Engineer: The target is a Nudix hydrolase domain-containing protein from Actinomycetes: MPIPEFIVALREKVGHAPLWLSGVSVVIRDDDGRVLLTRRADNGQWAVVSGVLEPGEEPSAAAVREAKEETGVDAELIRITSVDVTEPITYPNGDVTQYLDVCFLARWTGGDAHVADDENLEVAWFAPSELPSDMTETSRLRLAKALLDKPEAWFLR

The starting binder is a nanobody, numbered sequentially along its chain: QVQLVESGGGSVQAGGSLRLSCAASGNISDIIAMGWFRQGPGKEREGVASIYRTITFTYYTDSVKGRFTISQDNAKNTIYLQMNSLKPEDTAMYFCAGARVFSTKEFTEGEVDYWGRGTQVTVSS

In silico complex, binder last:
Amino acid sequence: MPIPEFIVALREKVGHAPLWLSGVSVVIRDDDGRVLLTRRADNGQWAVVSGVLEPGEEPSAAAVREAKEETGVDAELIRITSVDVTEPITYPNGDVTQYLDVCFLARWTGGDAHVADDENLEVAWFAPSELPSDMTETSRLRLAKALLDKPEAWFLR
Amino acid sequence: QVQLVESGGGSVQAGGSLRLSCAASGNISDIIAMGWFRQGPGKEREGVASIYRTITFTYYTDSVKGRFTISQDNAKNTIYLQMNSLKPEDTAMYFCAGARVFSTKEFTEGEVDYWGRGTQVTVSS
């Protein structure tokens, strides 16, 4: 999914000023315990599936939608694994954005993982013990939190 | 409620090796990263190495890269620090540390939620 239309409209009014947006991330596991990663076209780094909530969209709906749109994978959400705030991100065009992120753990239920949009260069499954070294910092943290052996979502106390 | 217990410290000649261990017990389920800090004579405590508990990423301060290796045995809730090619400047009290929040690659003192009591490493020339 390219930049959502609502964000384009906002940027026309505020320029590069900092925006506070809501995002979702999804850690998708197959039956062997591997996790699904995508290699981002914008920086060449591996990341978990993620995206921005559309206006009025529930985080759970956004998580399932982003998984399908980016990778073709059908995902059944299991639980929320973390809620946190990203550092401000300055994009190459000068835009500044900071996200509230809700991360989910999900089970792969169907669809063959593949590059399903033009925002990603690759899609692949990885064992947590053999993750690619060039993962984004945010995705390393989201994976580390999602794979904790507890049912509660992680949050900063 | 969380206890971190270090072992493996001692005295060694320069160029030698030591292996430190840190066993974690108690309610450790929300610890995301563990690692080692050290404090030399008259110096501030500094981060040495860290490891995520659930994924394979590690960090090392520049002065120990290539000489020290952090590892873990999750079945025993234990991390290790293999210290090779030891130098007199590695002389320090080494502390095990655990963090529930880990916002940078570098394991900083401000991120540490749990400390061990420390184990002394002395490297003589």

Where does it sit?

Analyst: Against the target helix from Glu137 to Leu147 and its flanking loops. CDR2 covers the helix and reaches target Leu131, while CDR1 and CDR3 meet target Trp154. These structures and all the binding effects are computed predictions, not measurements.

Engineer: The first change is F57R, in CDR2, where phenylalanine rests on target Leu131, Ser133, Met135 and Arg140. Should it bind worse than the start?

Analyst: Yes, it is predicted to be worse, with no reliable pose. Arginine probably sacrifices the ring's packing while bringing a like charge toward target Arg140.

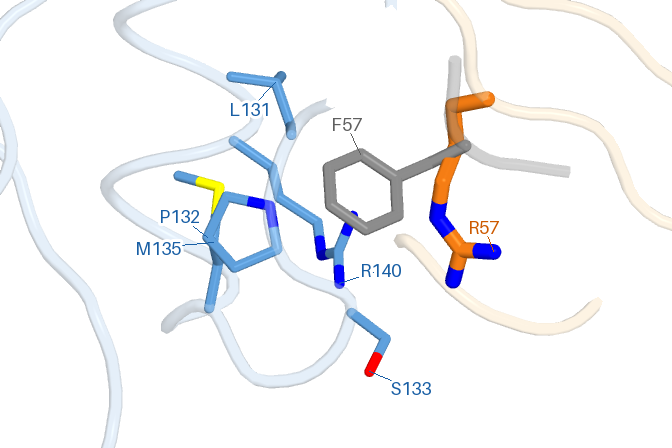
F57R beside target Leu131, Met135 and Arg140, with the old side chain gray, the new one orange and target residues blue. Here and below, any dashes link polar atoms that lie close in one sampled model; the description keeps to bonds found in a majority of the models.

Engineer: Next come S29T and I32T in CDR1, with Y52F in CDR2. Ser29 grazes target Leu148 and Lys150, Ile32 contacts target Lys145, Leu148 and Trp154, and Tyr52 contacts target Leu141 and Ala144. Is the interaction likely to be reinforced?

Analyst: No, likely undermined, and the pose is uncertain. Losing Ile32's hydrophobic bulk may matter, but this round cannot separate the changes.

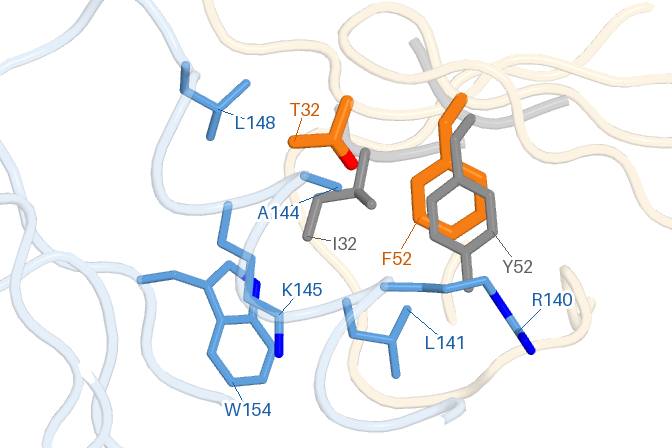
Y52F and I32T near target Leu141, Ala144, Leu148 and Trp154.

Engineer: Asp30 in CDR1 only brushes target Leu148 and Lys150. True or false: D30E strengthens binding.

Analyst: False; predicted binding weakens, and the binder has no dependable placement. The charge is unchanged, and such light contacts don't explain the loss.

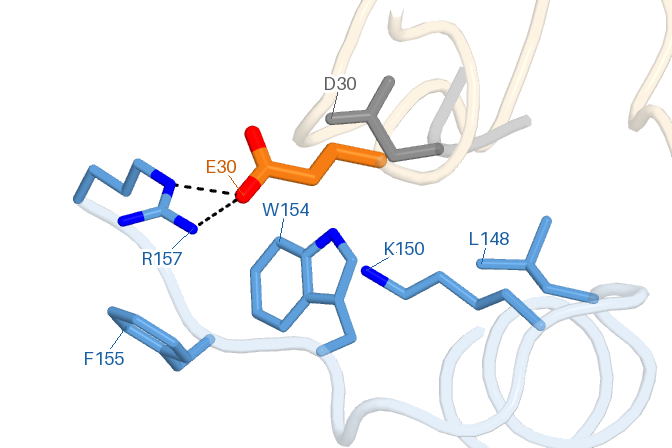
D30E near target Leu148 and Lys150.

Engineer: Now Y52F, T54Q and I55W, all in CDR2. Tyr52 lies on target Leu141 and Ala144. Thr54 hydrogen-bonds to target Ala144's backbone and touches Leu147 and Leu148. Ile55 sits among target Leu131, Arg140, Leu143 and Ala144. Better or worse?

Analyst: Worse in the prediction, without a trustworthy pose. The larger side chains may disturb the fit against the helix, though none can be blamed individually.

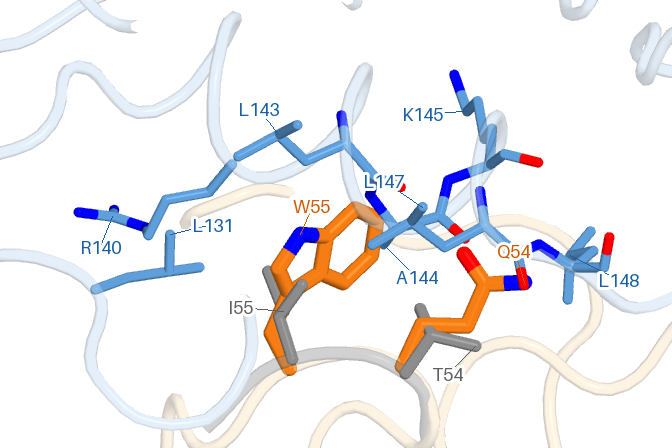
I55W and T54Q laid onto the earlier pose, near target Leu131, Leu143, Ala144 and Leu147.

Engineer: Val101 in CDR3 contacts target Trp154 and Leu156. Does V101T make the binder stick better?

Analyst: Yes, modelled binding improves, making this the current lead. Thr101 keeps target Trp154 but loses Leu156. A similarly shaped, more polar residue may suit the spot, though the contacts don't explain the gain.

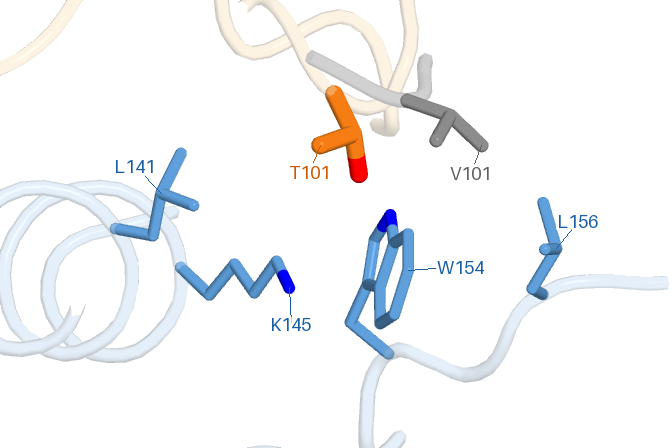
V101T beside target Trp154 and Leu156.

Engineer: Thr56 in CDR2 leans on target Ser129. Could T56S boost binding?

Analyst: Yes, it likely does, and it is kept. Ser56 retains that contact and hydrogen-bonds to the backbones of target Pro128 and Leu131, with a backbone-to-backbone bond to Pro128 as well. Dropping the methyl group may let the loops approach more closely.

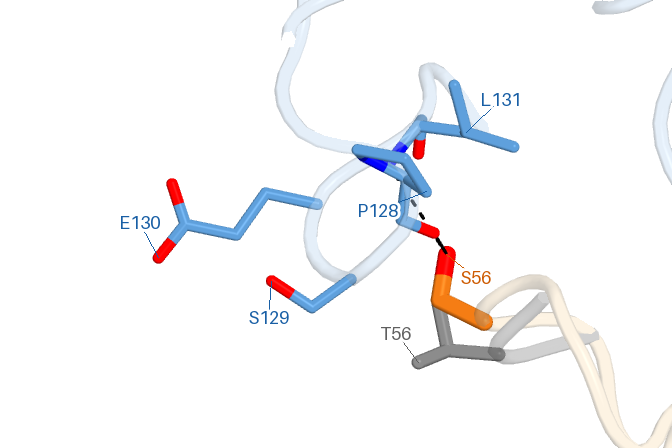
T56S beside target Pro128, Ser129 and Leu131.

Engineer: Ser103 in CDR3 has no consistent target contact. Should S103E bind worse than the current lead?

Analyst: No, it is expected to bind about the same, and the lead stands. Glu103 comes near the like charge of target Glu87, apparently at little cost.

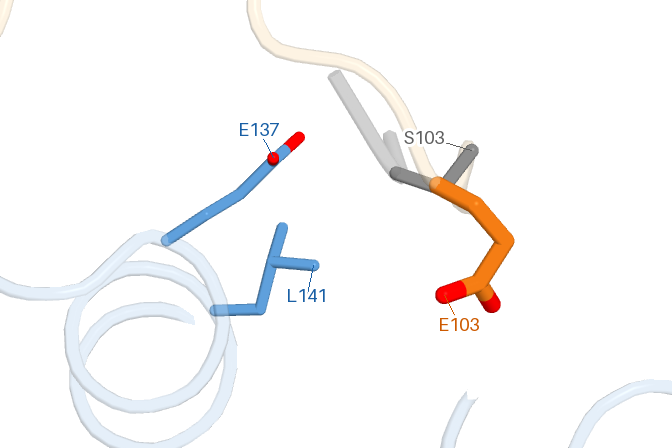
S103E with target Glu137 and Leu141.

Engineer: Binder Phe57 now covers target Leu131, Pro132, Ser133, Met135 and Arg140. Is F57D likely to reinforce the interaction?

Analyst: No, it is predicted to undermine it. Asp57 touches only target Arg140, forming a salt bridge. With both charges faring worse here, the ring's packing probably matters more than charge pairing.

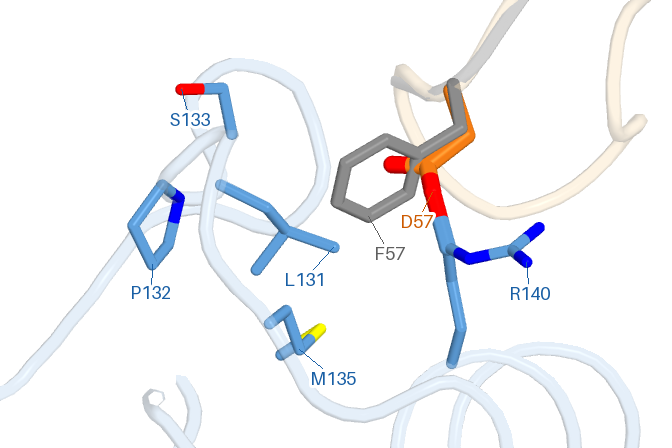
F57D beside target Leu131, Met135 and Arg140.

Engineer: Next are T54R, T104E and K105S. Binder Thr54 holds target Ala144's backbone, Leu147 and Leu148, while CDR3's Thr104 and Lys105 graze target Glu137. True or false: binding strengthens.

Analyst: False; computed binding weakens. Arg54 keeps target Leu147 and forms a salt bridge with Asp149, but loses the Ala144 bond and Leu148. Binder Ile32 loses that leucine too. Glu104 still grazes target Glu137, to which Ser105 makes a backbone hydrogen bond. The new polar contacts seemingly fail to repay the losses.

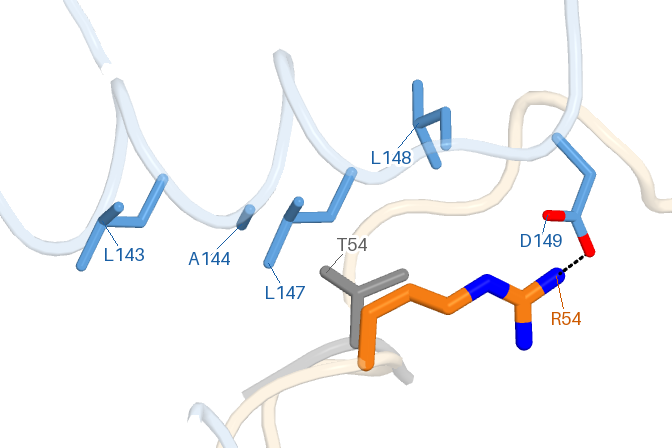
T54R near target Ala144, Leu147, Leu148 and Asp149.

Engineer: Would T54Y alone, replacing that same hydrogen-bonding threonine, bind better or worse than the current lead?

Analyst: Worse, by prediction. Tyr54 keeps target Leu147 and Leu148, and binder Asp30 gains contact with target Lys150. The bond to target Ala144 disappears again, which suggests that it matters.

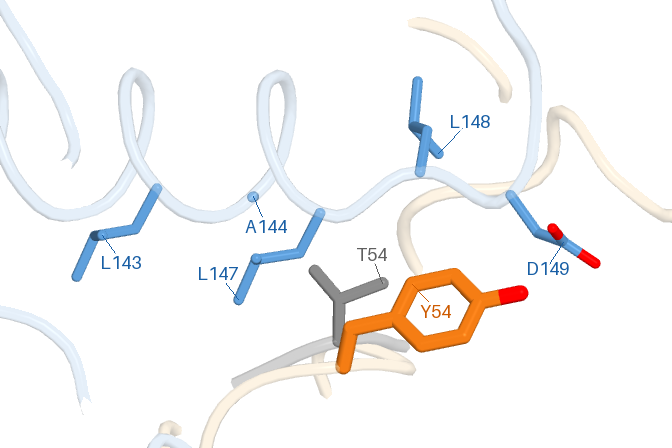
T54Y beside target Ala144, Leu147 and Leu148.

Engineer: Binder Tyr52 rests on target Leu141 and Ala144, while CDR3's Ala99 has no lasting target contact. Do Y52F and A99S together make the binder stick better?

Analyst: Yes, predicted binding improves, and both carry forward. Phe52 keeps the same partners, and Ser99 gains none. Shedding a hydroxyl may suit this nonpolar patch, or serine may influence the loop; neither change is isolated.

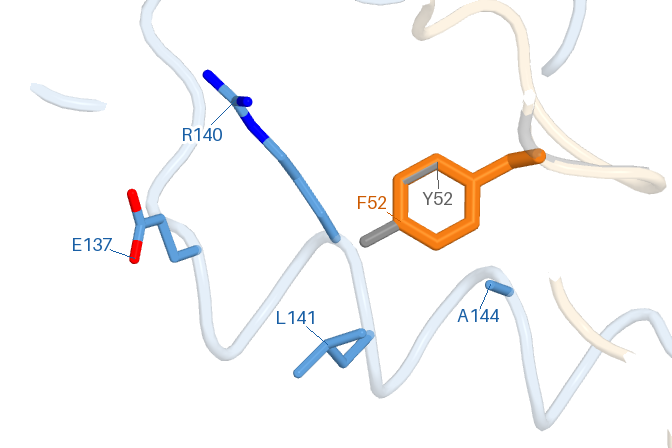
Y52F beside target Leu141 and Ala144.

Engineer: Binder Ile55 nestles among target Leu131, Arg140, Leu143 and Ala144. Could I55Y boost binding?

Analyst: No, predicted binding falls sharply, and no convincing pose emerges. The loops, as they stand in this lead, may not accommodate the ring.

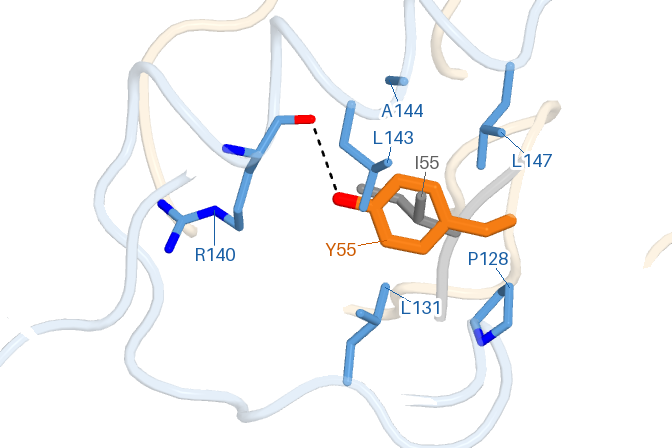
I55Y among target Leu131, Arg140, Leu143 and Ala144.

Engineer: CDR3's Arg100 makes a backbone hydrogen bond to target Trp154, bonds to Phe155's backbone and lies near Arg157. Should R100Y bind worse?

Analyst: No, it is modelled as about the same, so the lead stays. Tyr100 keeps the bond to target Trp154, and binder Thr101 regains target Leu156. Relief from charge repulsion may offset the lost bond to target Phe155.

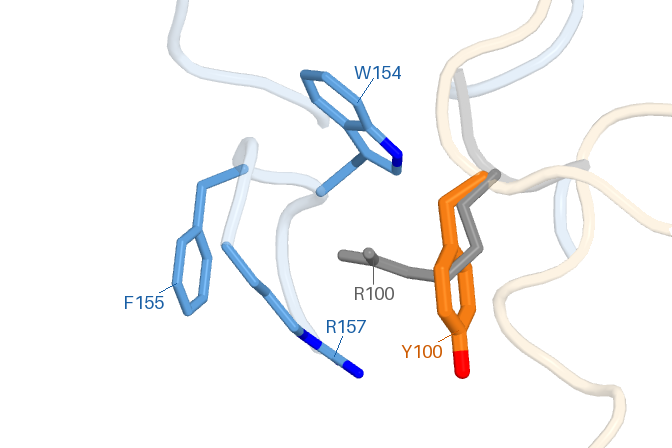
R100Y beside target Trp154, Phe155 and Arg157.

Engineer: Now I55L with F102W. Ile55 contacts target Leu131, Arg140, Leu143 and Ala144, and CDR3's Phe102 skims target Leu141. Is the interaction likely to be reinforced?

Analyst: No, likely severely undermined, with the pose unresolved. Altered branching at 55 or added bulk at 102 could spoil the fit.

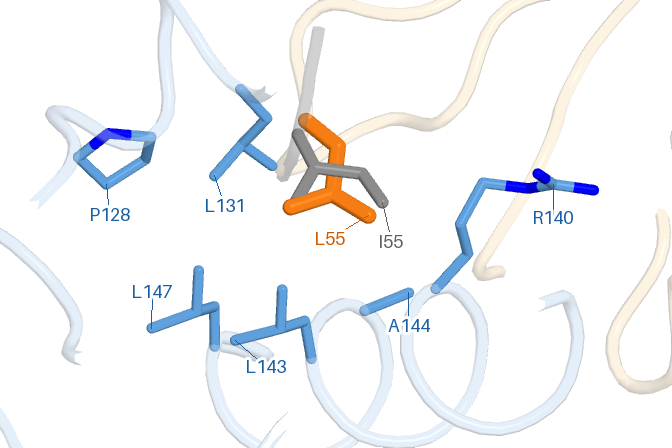
I55L among target Leu131, Arg140, Leu143 and Ala144.

Engineer: True or false: F102P, replacing that ring at the edge of target Leu141, strengthens binding.

Analyst: True, predicted binding improves, and this becomes the current lead. Pro102 still only skims target Leu141. Binder Ser56 gains a bond to target Ser129's backbone and binder Thr101 gains packing against target Trp154, while binder Phe57 loses target Pro132 and Ser133. Proline may help by restricting CDR3's shape.

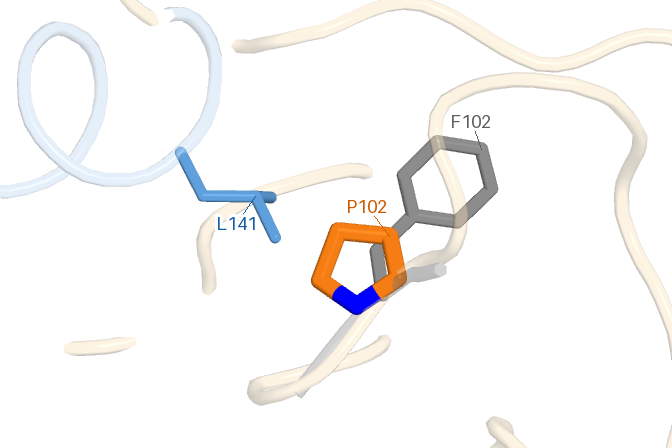
F102P beside target Leu141.

Engineer: Consider I55Y, F57Y and E111Q. Ile55 still meets target Leu131, Arg140, Leu143 and Ala144, Phe57 now rests only on target Arg140, and CDR3's Glu111 has no stable target contact. Better or worse?

Analyst: Better in the prediction, so all three are kept. Tyr55 retains isoleucine's partners, adds target Leu147 and hydrogen-bonds to Arg140's backbone. Tyr57 stays on target Arg140, and Gln111 gains no contact. Binder Thr54 and Pro102 gain packing on target Ala144, and Pro102 on target Leu141. Binder Phe52 loses that leucine, and binder Ser56 its bonds to target Pro128.

I55Y alone fares far worse in the earlier lead, so its fit probably depends on Pro102 or the accompanying changes.

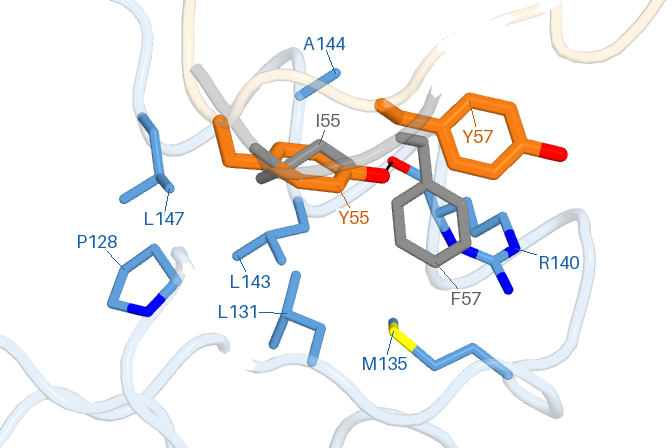
I55Y and F57Y near target Leu131, Arg140, Leu143 and Leu147.

Engineer: Which design is best overall?

Analyst: The one carrying Y52F, I55Y, T56S, F57Y, A99S, V101T, F102P and E111Q. Its interface is confidently modelled, and it is predicted to bind far better than the start: QVQLVESGGGSVQAGGSLRLSCAASGNISDIIAMGWFRQGPGKEREGVASIFRTYSYTYYTDSVKGRFTISQDNAKNTIYLQMNSLKPEDTAMYFCAGSRTPSTKEFTEGQVDYWGRGTQVTVSS

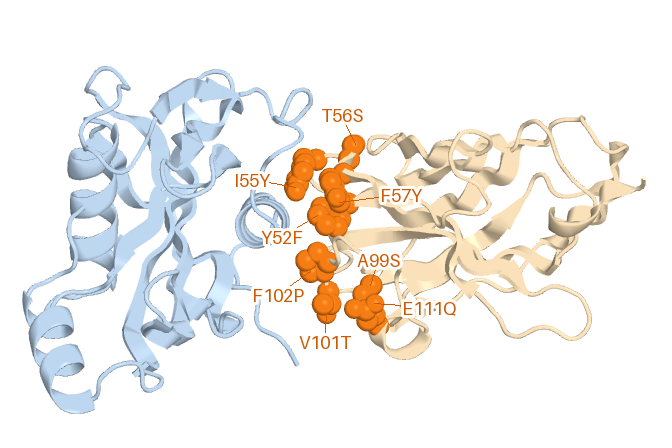
The final complex, with the target pale blue, the binder pale orange and side chains that differ from the start as orange spheres.

Engineer: What does this target want from a binder?

Analyst: The predictions favor close packing along the target helix, supported by hydrogen bonds to its backbone. In CDR2, that means a small hydrogen-bonding threonine at 54, serine at 56, aromatic rings at 52 and 57, and isoleucine or, in the final setting, tyrosine at 55.

In CDR1, hydrophobic Ile32 covers the helix's end, and Asp30 pairs with target Lys150. In CDR3, the backbone at 100 and compact Thr101 and Pro102 hold target Trp154, while Pro102 and Thr104 lie against the helix.

The predictions disfavor charge at binder position 57, large residues at 54 and a longer acid at 30. They also argue against trading packing or backbone bonds for a salt bridge, or changing 55 without regard to its surroundings.